The starting design was an 89-residue helical minibinder set against large ribosomal subunit protein uL23.

Target sequence: MNQERVFKVLLGPHVSEKATVLAEKKGQFVFKVATDATKLEIKKAVEGLFNVKVENVSTVNVLGKTKRTARGLGKRNDWKKAIVSLQPGQDLDFSSSAE

Starting binder: SMERLIERFDELISLIFANPEIPTKEVERYMRKIAKLAEEEGVPLANILWPLVYFTLYFARNGLGSKEKFKRVFRNIVEKEEEVKAAGQ

Backbone model:
């Protein structure tokens, strides 16, 4: 997967109280990702960008909210939530810095 | 400037590894300041910095990784983003 796709797949963090608890208690990290991103793309993007080993990726589509606007009903864009689990006990030996 | 962001982020990584039991909410307070600085400087790194901080906390609390390794991860991310932007010109 090329580097341009990596930055298009990972759109940002999902920062919330629940996401914080998942990181603290379960080692699960929540990302906002492109709606067309596959689990494999998300796994490779996280592994390549952060130099971590990913055990599992779960995804959930999040529907945009409908809201009342001056011109009628508007809807925010849909997005995809990715819940990324890291392999337990992994060592962050960055010998790959020689790339 | 990018130099100010790098310095502030390096400080946060060092703080985490010196105090792995620091409450996550205090780390988030630091991150909000860094994210505000990034926004003021026009540097769109927030989508990467938040996950990196959570990874840093996770590894530090488990006695894994090091501040030097996570500082390098951040710099590599910056370099890759700059390469992508240059290629898109």
């Amino acid at each position: 997967m090329n580097q341009e796709r990596v930055f298009k797949v990972l759109l940002g963090p999902h920062v919330s109280e629940k996401a914080t608890v998942l990181a603290e208690k379960k080692g699960q990290f929540v990302f906002k990702v492109a709606t067309d991103a596959t689990k494999l793309e998300i796994k490779k993007a996280v592994e390549g960008l952060f130099n971590v080993k990913v055990e599992n990726v779960s995804t959930v589509n999040v529907l945009g909210k409908t809201k009342r606007t001056a011109r009628g009903l508007g809807k925010r864009n849909d997005w995809k939530k990715a819940i990324v689990s890291l392999q337990p006990g992994q060592d962050l030996d960055f010998s790959s810095s020689a790339e | 400037s990018m130099e100010r962001l790098i310095e502030r982020f390096d400080e946060l990584i060092s703080l985490i590894f010196a105090n792995p039991e620091i409450p996550t909410k205090e780390v988030e307070r630091y991150m909000r300041k860094i994210a505000k600085l990034a926004e003021e400087e026009g540097v769109p790194l927030a989508n990467i910095l938040w996950p990196l901080v959570y990874f840093t906390l996770y590894f530090a609390r488990n006695g894994l990784g090091s501040k030097e390794k996570f500082k390098r991860v951040f710099r590599n991310i910056v370099e890759k983003e700059e390469e992508v932007k240059a290629a898109g010109q």

The binder leaned mainly on two helices. On helix 3, Pro51, Phe55 and Phe59 covered a hydrophobic target surface that included Phe29, Phe31, Phe50 and Leu86. Helix 4 ran from the target's Leu92 and Phe94 to its Phe7. All structures and binding outcomes here are predictions, with no measurements behind them. Each step made substitutions in the best design so far, called the reference.

## Step 1: F59K/E81F

Binder Phe59 lay against target Val52, Leu86, Gln90 and Leu92, and binder Glu81 against target Phe7. Of the reference and the variant, neither was predicted to be the better binder. Lys59 traded its predecessor's packing for a hydrogen bond to the Gln90 backbone, while Phe81 stayed on Phe7. The substitutions could have been individually neutral or could have cancelled.

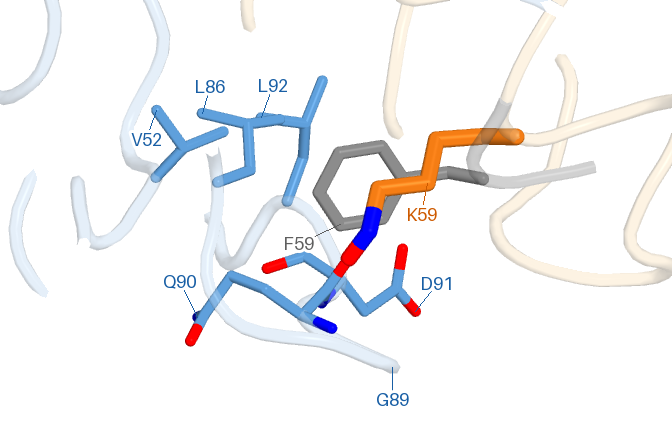
F59K near target Val52, Leu86, Gln90 and Leu92, with the old side chain gray, the new one orange and target residues blue. The close-ups each come from a single predicted structure, whose polar contacts are dashed; the discussion ignores those that don't recur across predictions.

## Step 2: G65M/K80V

Binder Gly65, in a loop, had no lasting target contact; Lys80 touched target Gln3 and Phe7 and hydrogen-bonded to the backbone of target Gly48. When the pair was modeled, the complex was greatly destabilized. The variant could not be placed reliably, so contacts cannot say whether the loop or the lost lysine was responsible.

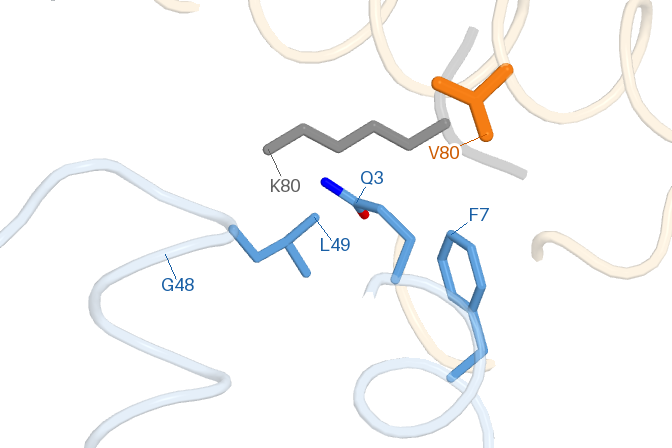
K80V beside target Gln3, Phe7 and Gly48.

## Step 3: A46K

Ala46, on binder helix 3, only grazed target Pro13. As a result of A46K, predicted affinity was lost. The binding arrangement became uncertain, leaving the cause unexplained.

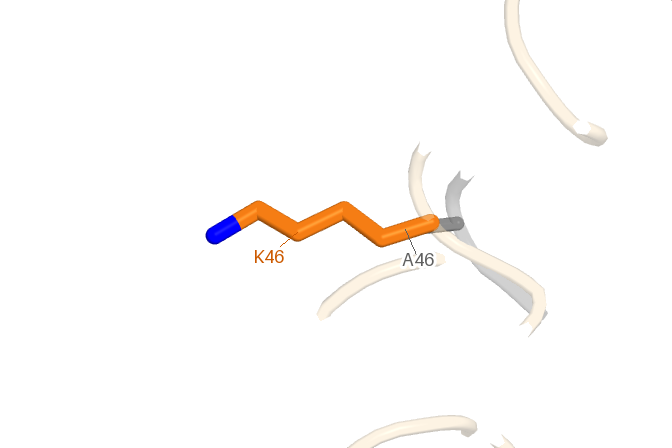
A46K, with the variant laid onto the reference pose and no target residue near enough to draw.

## Step 4: E81F

Glu81, on binder helix 4, rested against target Phe7. Once E81F was made alone, the predicted interaction was greatly strengthened, and the variant became the reference. Phe81 kept the same partner, and binder Arg72 gained contact with target Phe94. An aromatic ring probably suited Phe7 better than a carboxylate, which is costly to shield from water. By implication, F59K had cancelled this benefit in step 1.

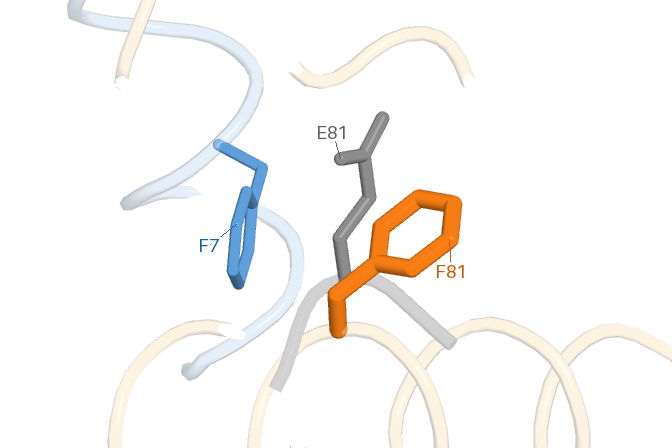
E81F beside target Phe7.

## Step 5: K69D

Lys69, on binder helix 4, touched target Phe94 and formed a salt bridge with target Asp91. Of the two designs, the better predicted binder was the reference. Asp69 retained only Phe94, and binder Leu64 and Arg72 lost their contacts. A short acidic side chain near Asp91 plausibly turned attraction into repulsion.

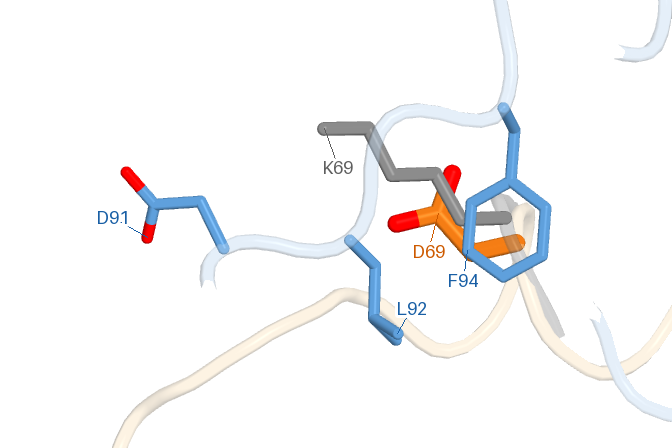
K69D near target Asp91, Leu92 and Phe94.

## Step 6: Y54P/F81W

Binder Tyr54 lay on target Val15 and Phe29, and binder Phe81 on target Phe7. When these substitutions were modeled, the complex was destabilized. Pro54 kept only Phe29, Trp81 stayed on Phe7, and binder Asn47 and Ile48 lost packing. Proline lacks a backbone amide hydrogen and may have distorted helix 3, though the bulkier tryptophan could also have contributed.

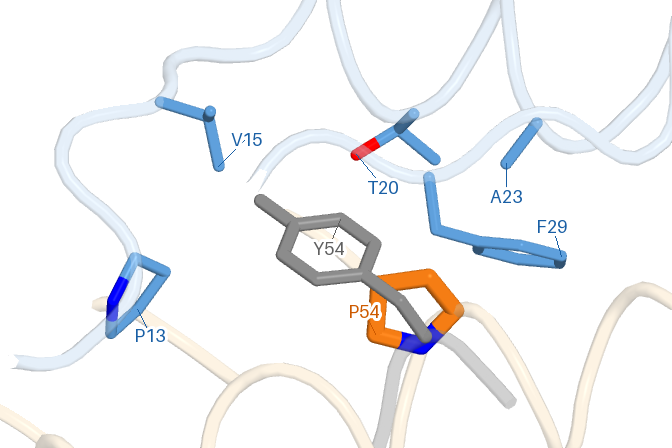
Y54P near target Pro13, Val15 and Phe29.

## Step 7: F70Y

Phe70, on binder helix 4, sat against target Leu92. With F70Y, computed affinity fell. Tyr70 left Leu92 and merely brushed target Val52, while binder Lys69 and Arg72 came off target Phe94. The added hydroxyl was probably awkward in these nonpolar surroundings.

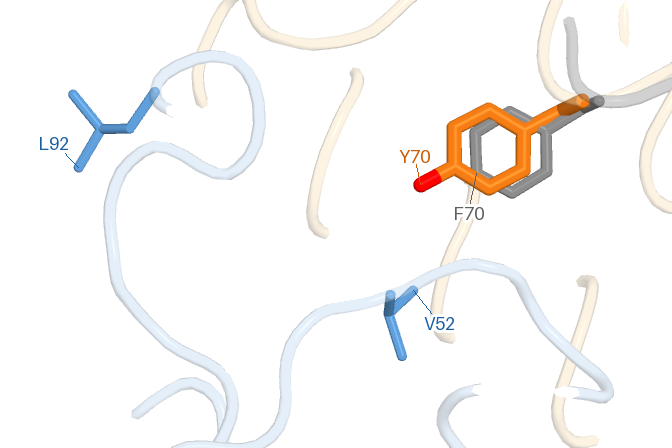
F70Y near target Val52 and Leu92.

## Step 8: V73K

Val73, on binder helix 4, contacted target Phe50, Asn51 and Phe94. Once V73K was made, the modeled interaction was undermined. Lys73 hydrogen-bonded to the Phe50 and Asn51 backbones, but valine's packing disappeared, as did binder Lys69's salt bridge. The new bonds apparently did not repay the cost of putting a charge in a hydrophobic site.

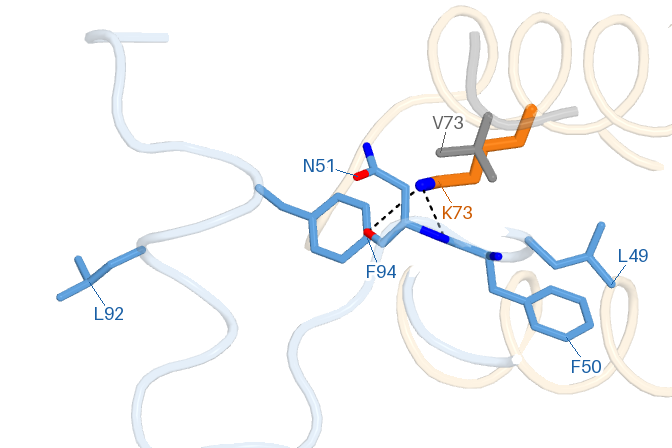
V73K among target Phe50, Asn51 and Phe94.

## Step 9: P51I/F55I

On binder helix 3, Pro51 touched target Pro13, Phe31 and Phe50, while Phe55 touched target Phe29, Phe31, Val46, Phe50 and Leu86. Between reference and variant, the better predicted binder was the variant, which was carried forward. Ile51 kept proline's partners and added target Leu10 and Gly12; Ile55 retained just Phe29 and Phe50. Fuller packing at 51 and a more regular helix may have helped, but neither substitution was tested alone.

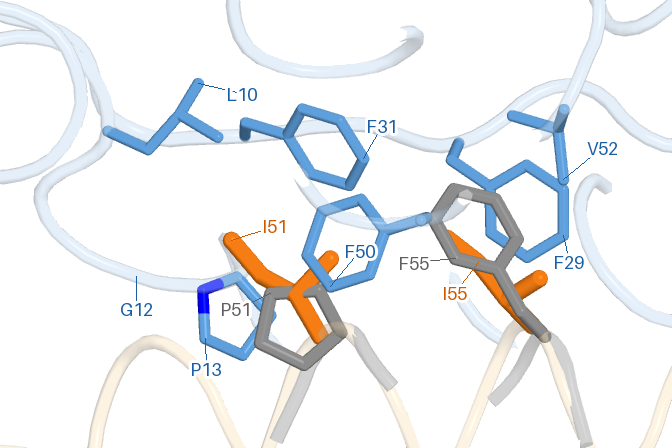
P51I/F55I against target Leu10, Gly12, Pro13, Phe29, Phe31 and Phe50.

## Step 10: K80I/F81Y

Binder Lys80 and Phe81 both met target Phe7, with the lysine also reaching target Gln3 and Gly48. When K80I/F81Y was modeled, the complex was essentially unaffected, and the reference stood. Ile80 kept Gln3 and Phe7 without the hydrogen bond to Gly48, and Tyr81 remained on Phe7. That bond seemed dispensable, unless the tyrosine compensated.

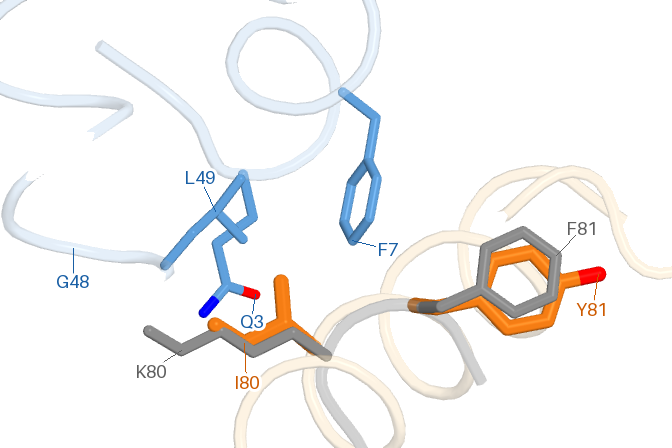
K80I/F81Y near target Gln3, Phe7 and Gly48.

## Step 11: E28S/I55F

Glu28, on binder helix 2, skimmed target Val15, and binder Ile55 lay on target Phe29 and Phe50. As a result of the pair, much predicted affinity was lost. No dependable pose emerged. Phenylalanine had fitted alongside Pro51 and may have been crowded by Ile51, but a cost from E28S could not be excluded.

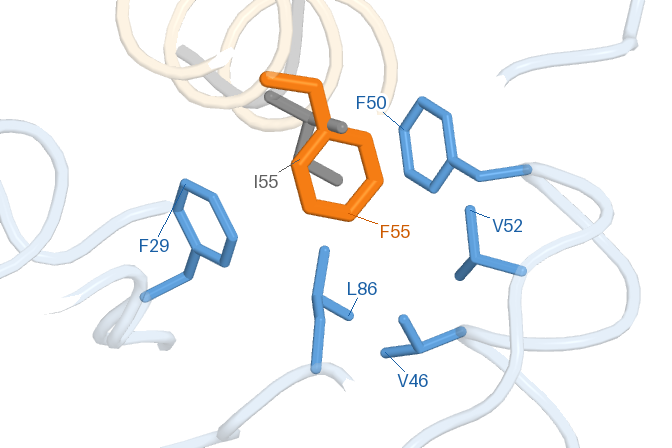
I55F near target Phe29, Val46, Phe50 and Leu86.

## Step 12: L64R/G88N

Binder loop residue Leu64 touched target Gly89, while Gly88, at the end of binder helix 4, had no regular partner. Once both were replaced, the predicted interaction was strengthened, giving a new reference. Arg64 kept the Gly89 contact and added a hydrogen bond to its backbone; Asn88 scarcely reached target Glu4. The new bond is a plausible explanation, although the two effects were not separated.

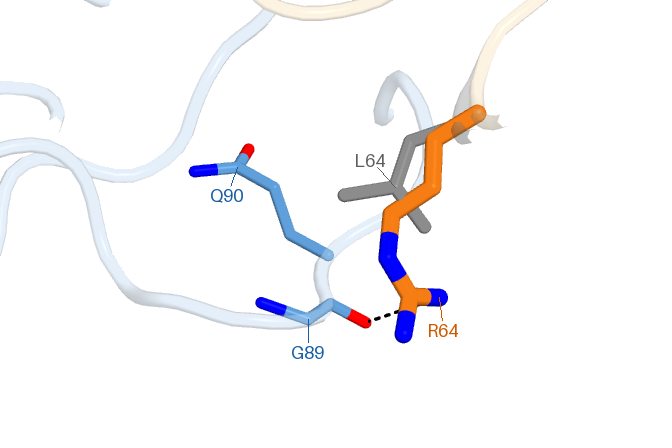
L64R beside target Gly89 and Gln90.

## Step 13: N47M/R61K

Binder Asn47 lay against target Leu11 and Gly12, hydrogen-bonding to the Leu11 backbone, and binder Arg61 formed a salt bridge with target Glu24. Of the two designs, the reference was predicted to bind better. Met47 and Lys61 still touched those residues, but both polar interactions were gone. Packing alone apparently could not replace them.

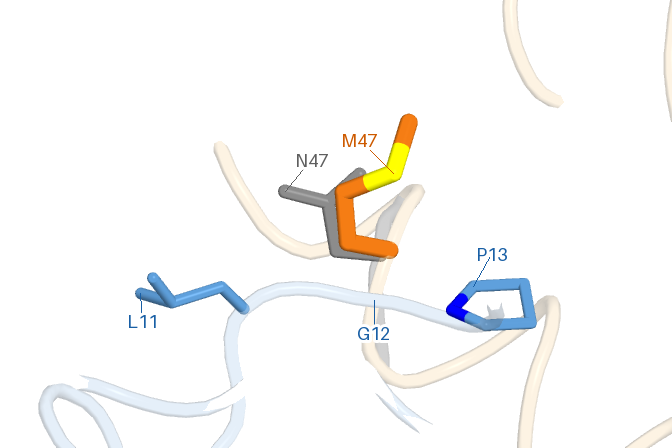
N47M near target Leu11, Gly12 and Pro13.

## Step 14: R61H

Arg61, on binder helix 3, paired with target Glu24. When R61H was modeled, the complex was about as stable as before, and the reference was kept. His61 hardly reached Glu24, suggesting that the salt bridge contributed little. This pointed tentatively to N47M as the costlier substitution in step 13.

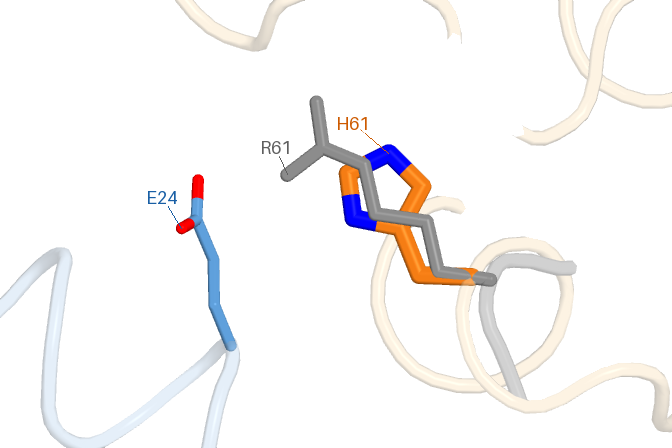
R61H beside target Glu24.

## Step 15: F59S/K69N

Binder Phe59 covered target Val52, Leu86, Gln90 and Leu92; binder Lys69 bridged to target Asp91 and lay along Leu92 and Phe94. As a result of F59S/K69N, computed affinity dropped sharply. Ser59 made no sustained contact, and Asn69 only grazed target Phe94 and Ser95. Shortening both side chains probably left the hydrophobic patch around Leu92 poorly covered.

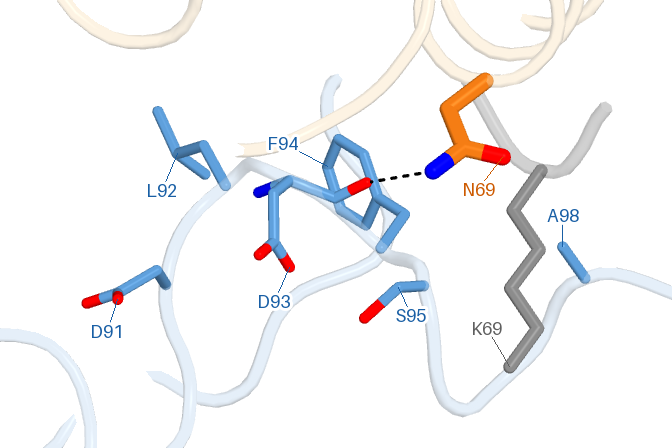
K69N near target Asp91, Leu92, Phe94 and Ser95.

## Step 16: K69Y

Binder Lys69 offered its charge to target Asp91 and its hydrocarbon stem to target Leu92 and Phe94. Once K69Y was made, the predicted interaction was roughly preserved, and the reference remained. Tyr69 hydrogen-bonded to target Asn51 and lay against Leu92, Asp93 and Phe94. These contacts seemingly made up for the salt bridge, so a positive charge was not essential here.

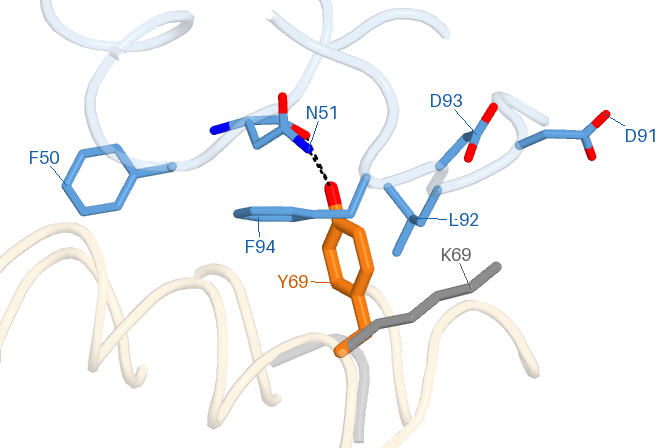
K69Y among target Asn51, Leu92, Asp93 and Phe94.

## Step 17: Y54M

Tyr54, on binder helix 3, spanned target Pro13, Val15 and Phe29. Of reference and variant, the better binder was expected to be the reference. Met54 reached only Phe29, as proline had. Since methionine is comfortable in helices, the loss probably reflected the missing breadth of the ring.

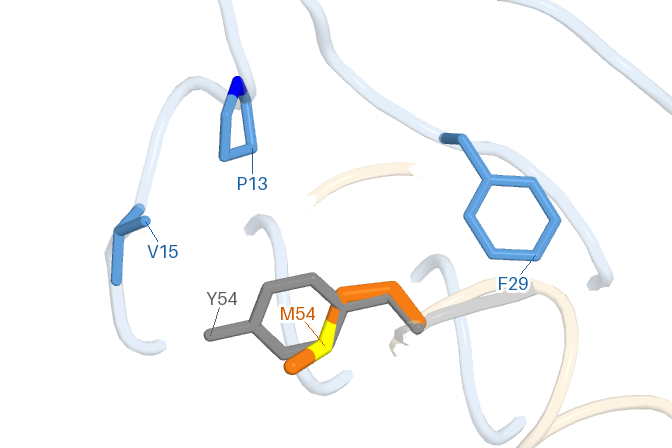
Y54M near target Pro13, Val15 and Phe29.

## Step 18: I51V/K80W

Binder Ile51 contacted target Leu10, Gly12, Pro13, Phe31 and Phe50, and binder Lys80 met target Gln3, Phe7 and Gly48. When I51V/K80W was modeled, the complex was strongly destabilized. Val51 lost Leu10 and Gly12, while Trp80 gave up the Gly48 hydrogen bond and spread onto target Val6 and Leu49. Underfilling at 51, excess bulk at 80, or both could explain the result.

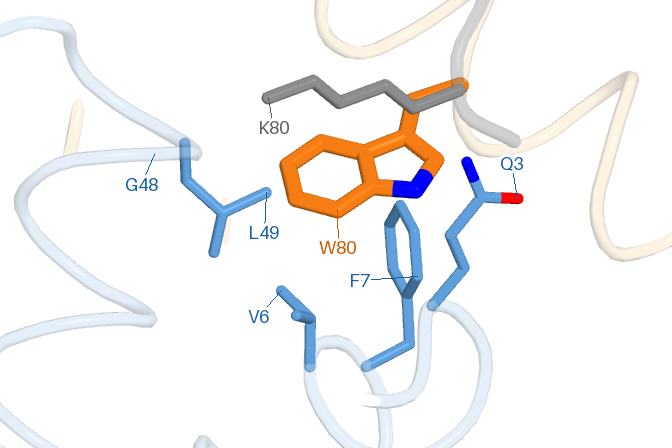
K80W against target Gln3, Val6, Phe7, Gly48 and Leu49.

## What the target wants from a binder

The best design overall came from step 12. It carried P51I/F55I/L64R/E81F/G88N and was predicted to bind far better than the start.

Final binder: SMERLIERFDELISLIFANPEIPTKEVERYMRKIAKLAEEEGVPLANILWILVYITLYFARNGRGSKEKFKRVFRNIVEKFEEVKAANQ

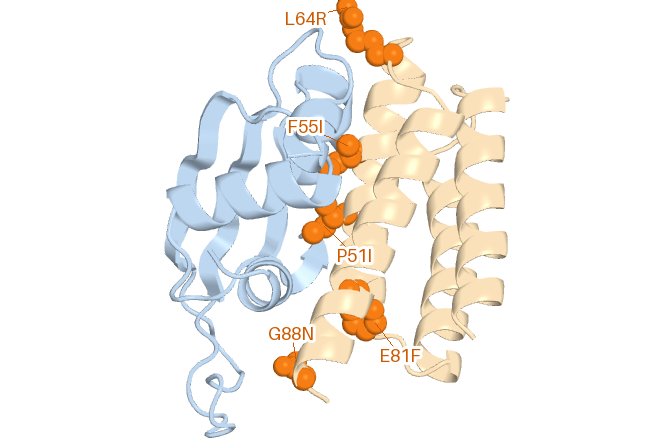
The final complex, with the target pale blue, the binder pale orange and side chains that differ from the start as orange spheres.

The predictions favored a closely fitted hydrophobic face on binder helices 3 and 4. The clearest preference was for an aromatic residue at 81 against target Phe7. Isoleucines at 51 and 55 were favored together over target Phe50 and its neighbors, along with tyrosine at 54, phenylalanines at 59 and 70, and nonpolar valine at 73.

Around that face, the favored designs had Asn47 and Arg64 hydrogen-bonding to the target backbone, though neither was tested alone. Binder position 69 accepted lysine or tyrosine, both long enough to cover target Leu92 and Phe94, while the salt bridge at 61 appeared optional.

The predictions disfavored lysine at binder positions 46, 59 and 73, aspartate at 69, an added hydroxyl at 70 and loss of the ring at 54. Paired substitutions also argued against shrinking 59 and 69 together, or trimming 51 while enlarging 80.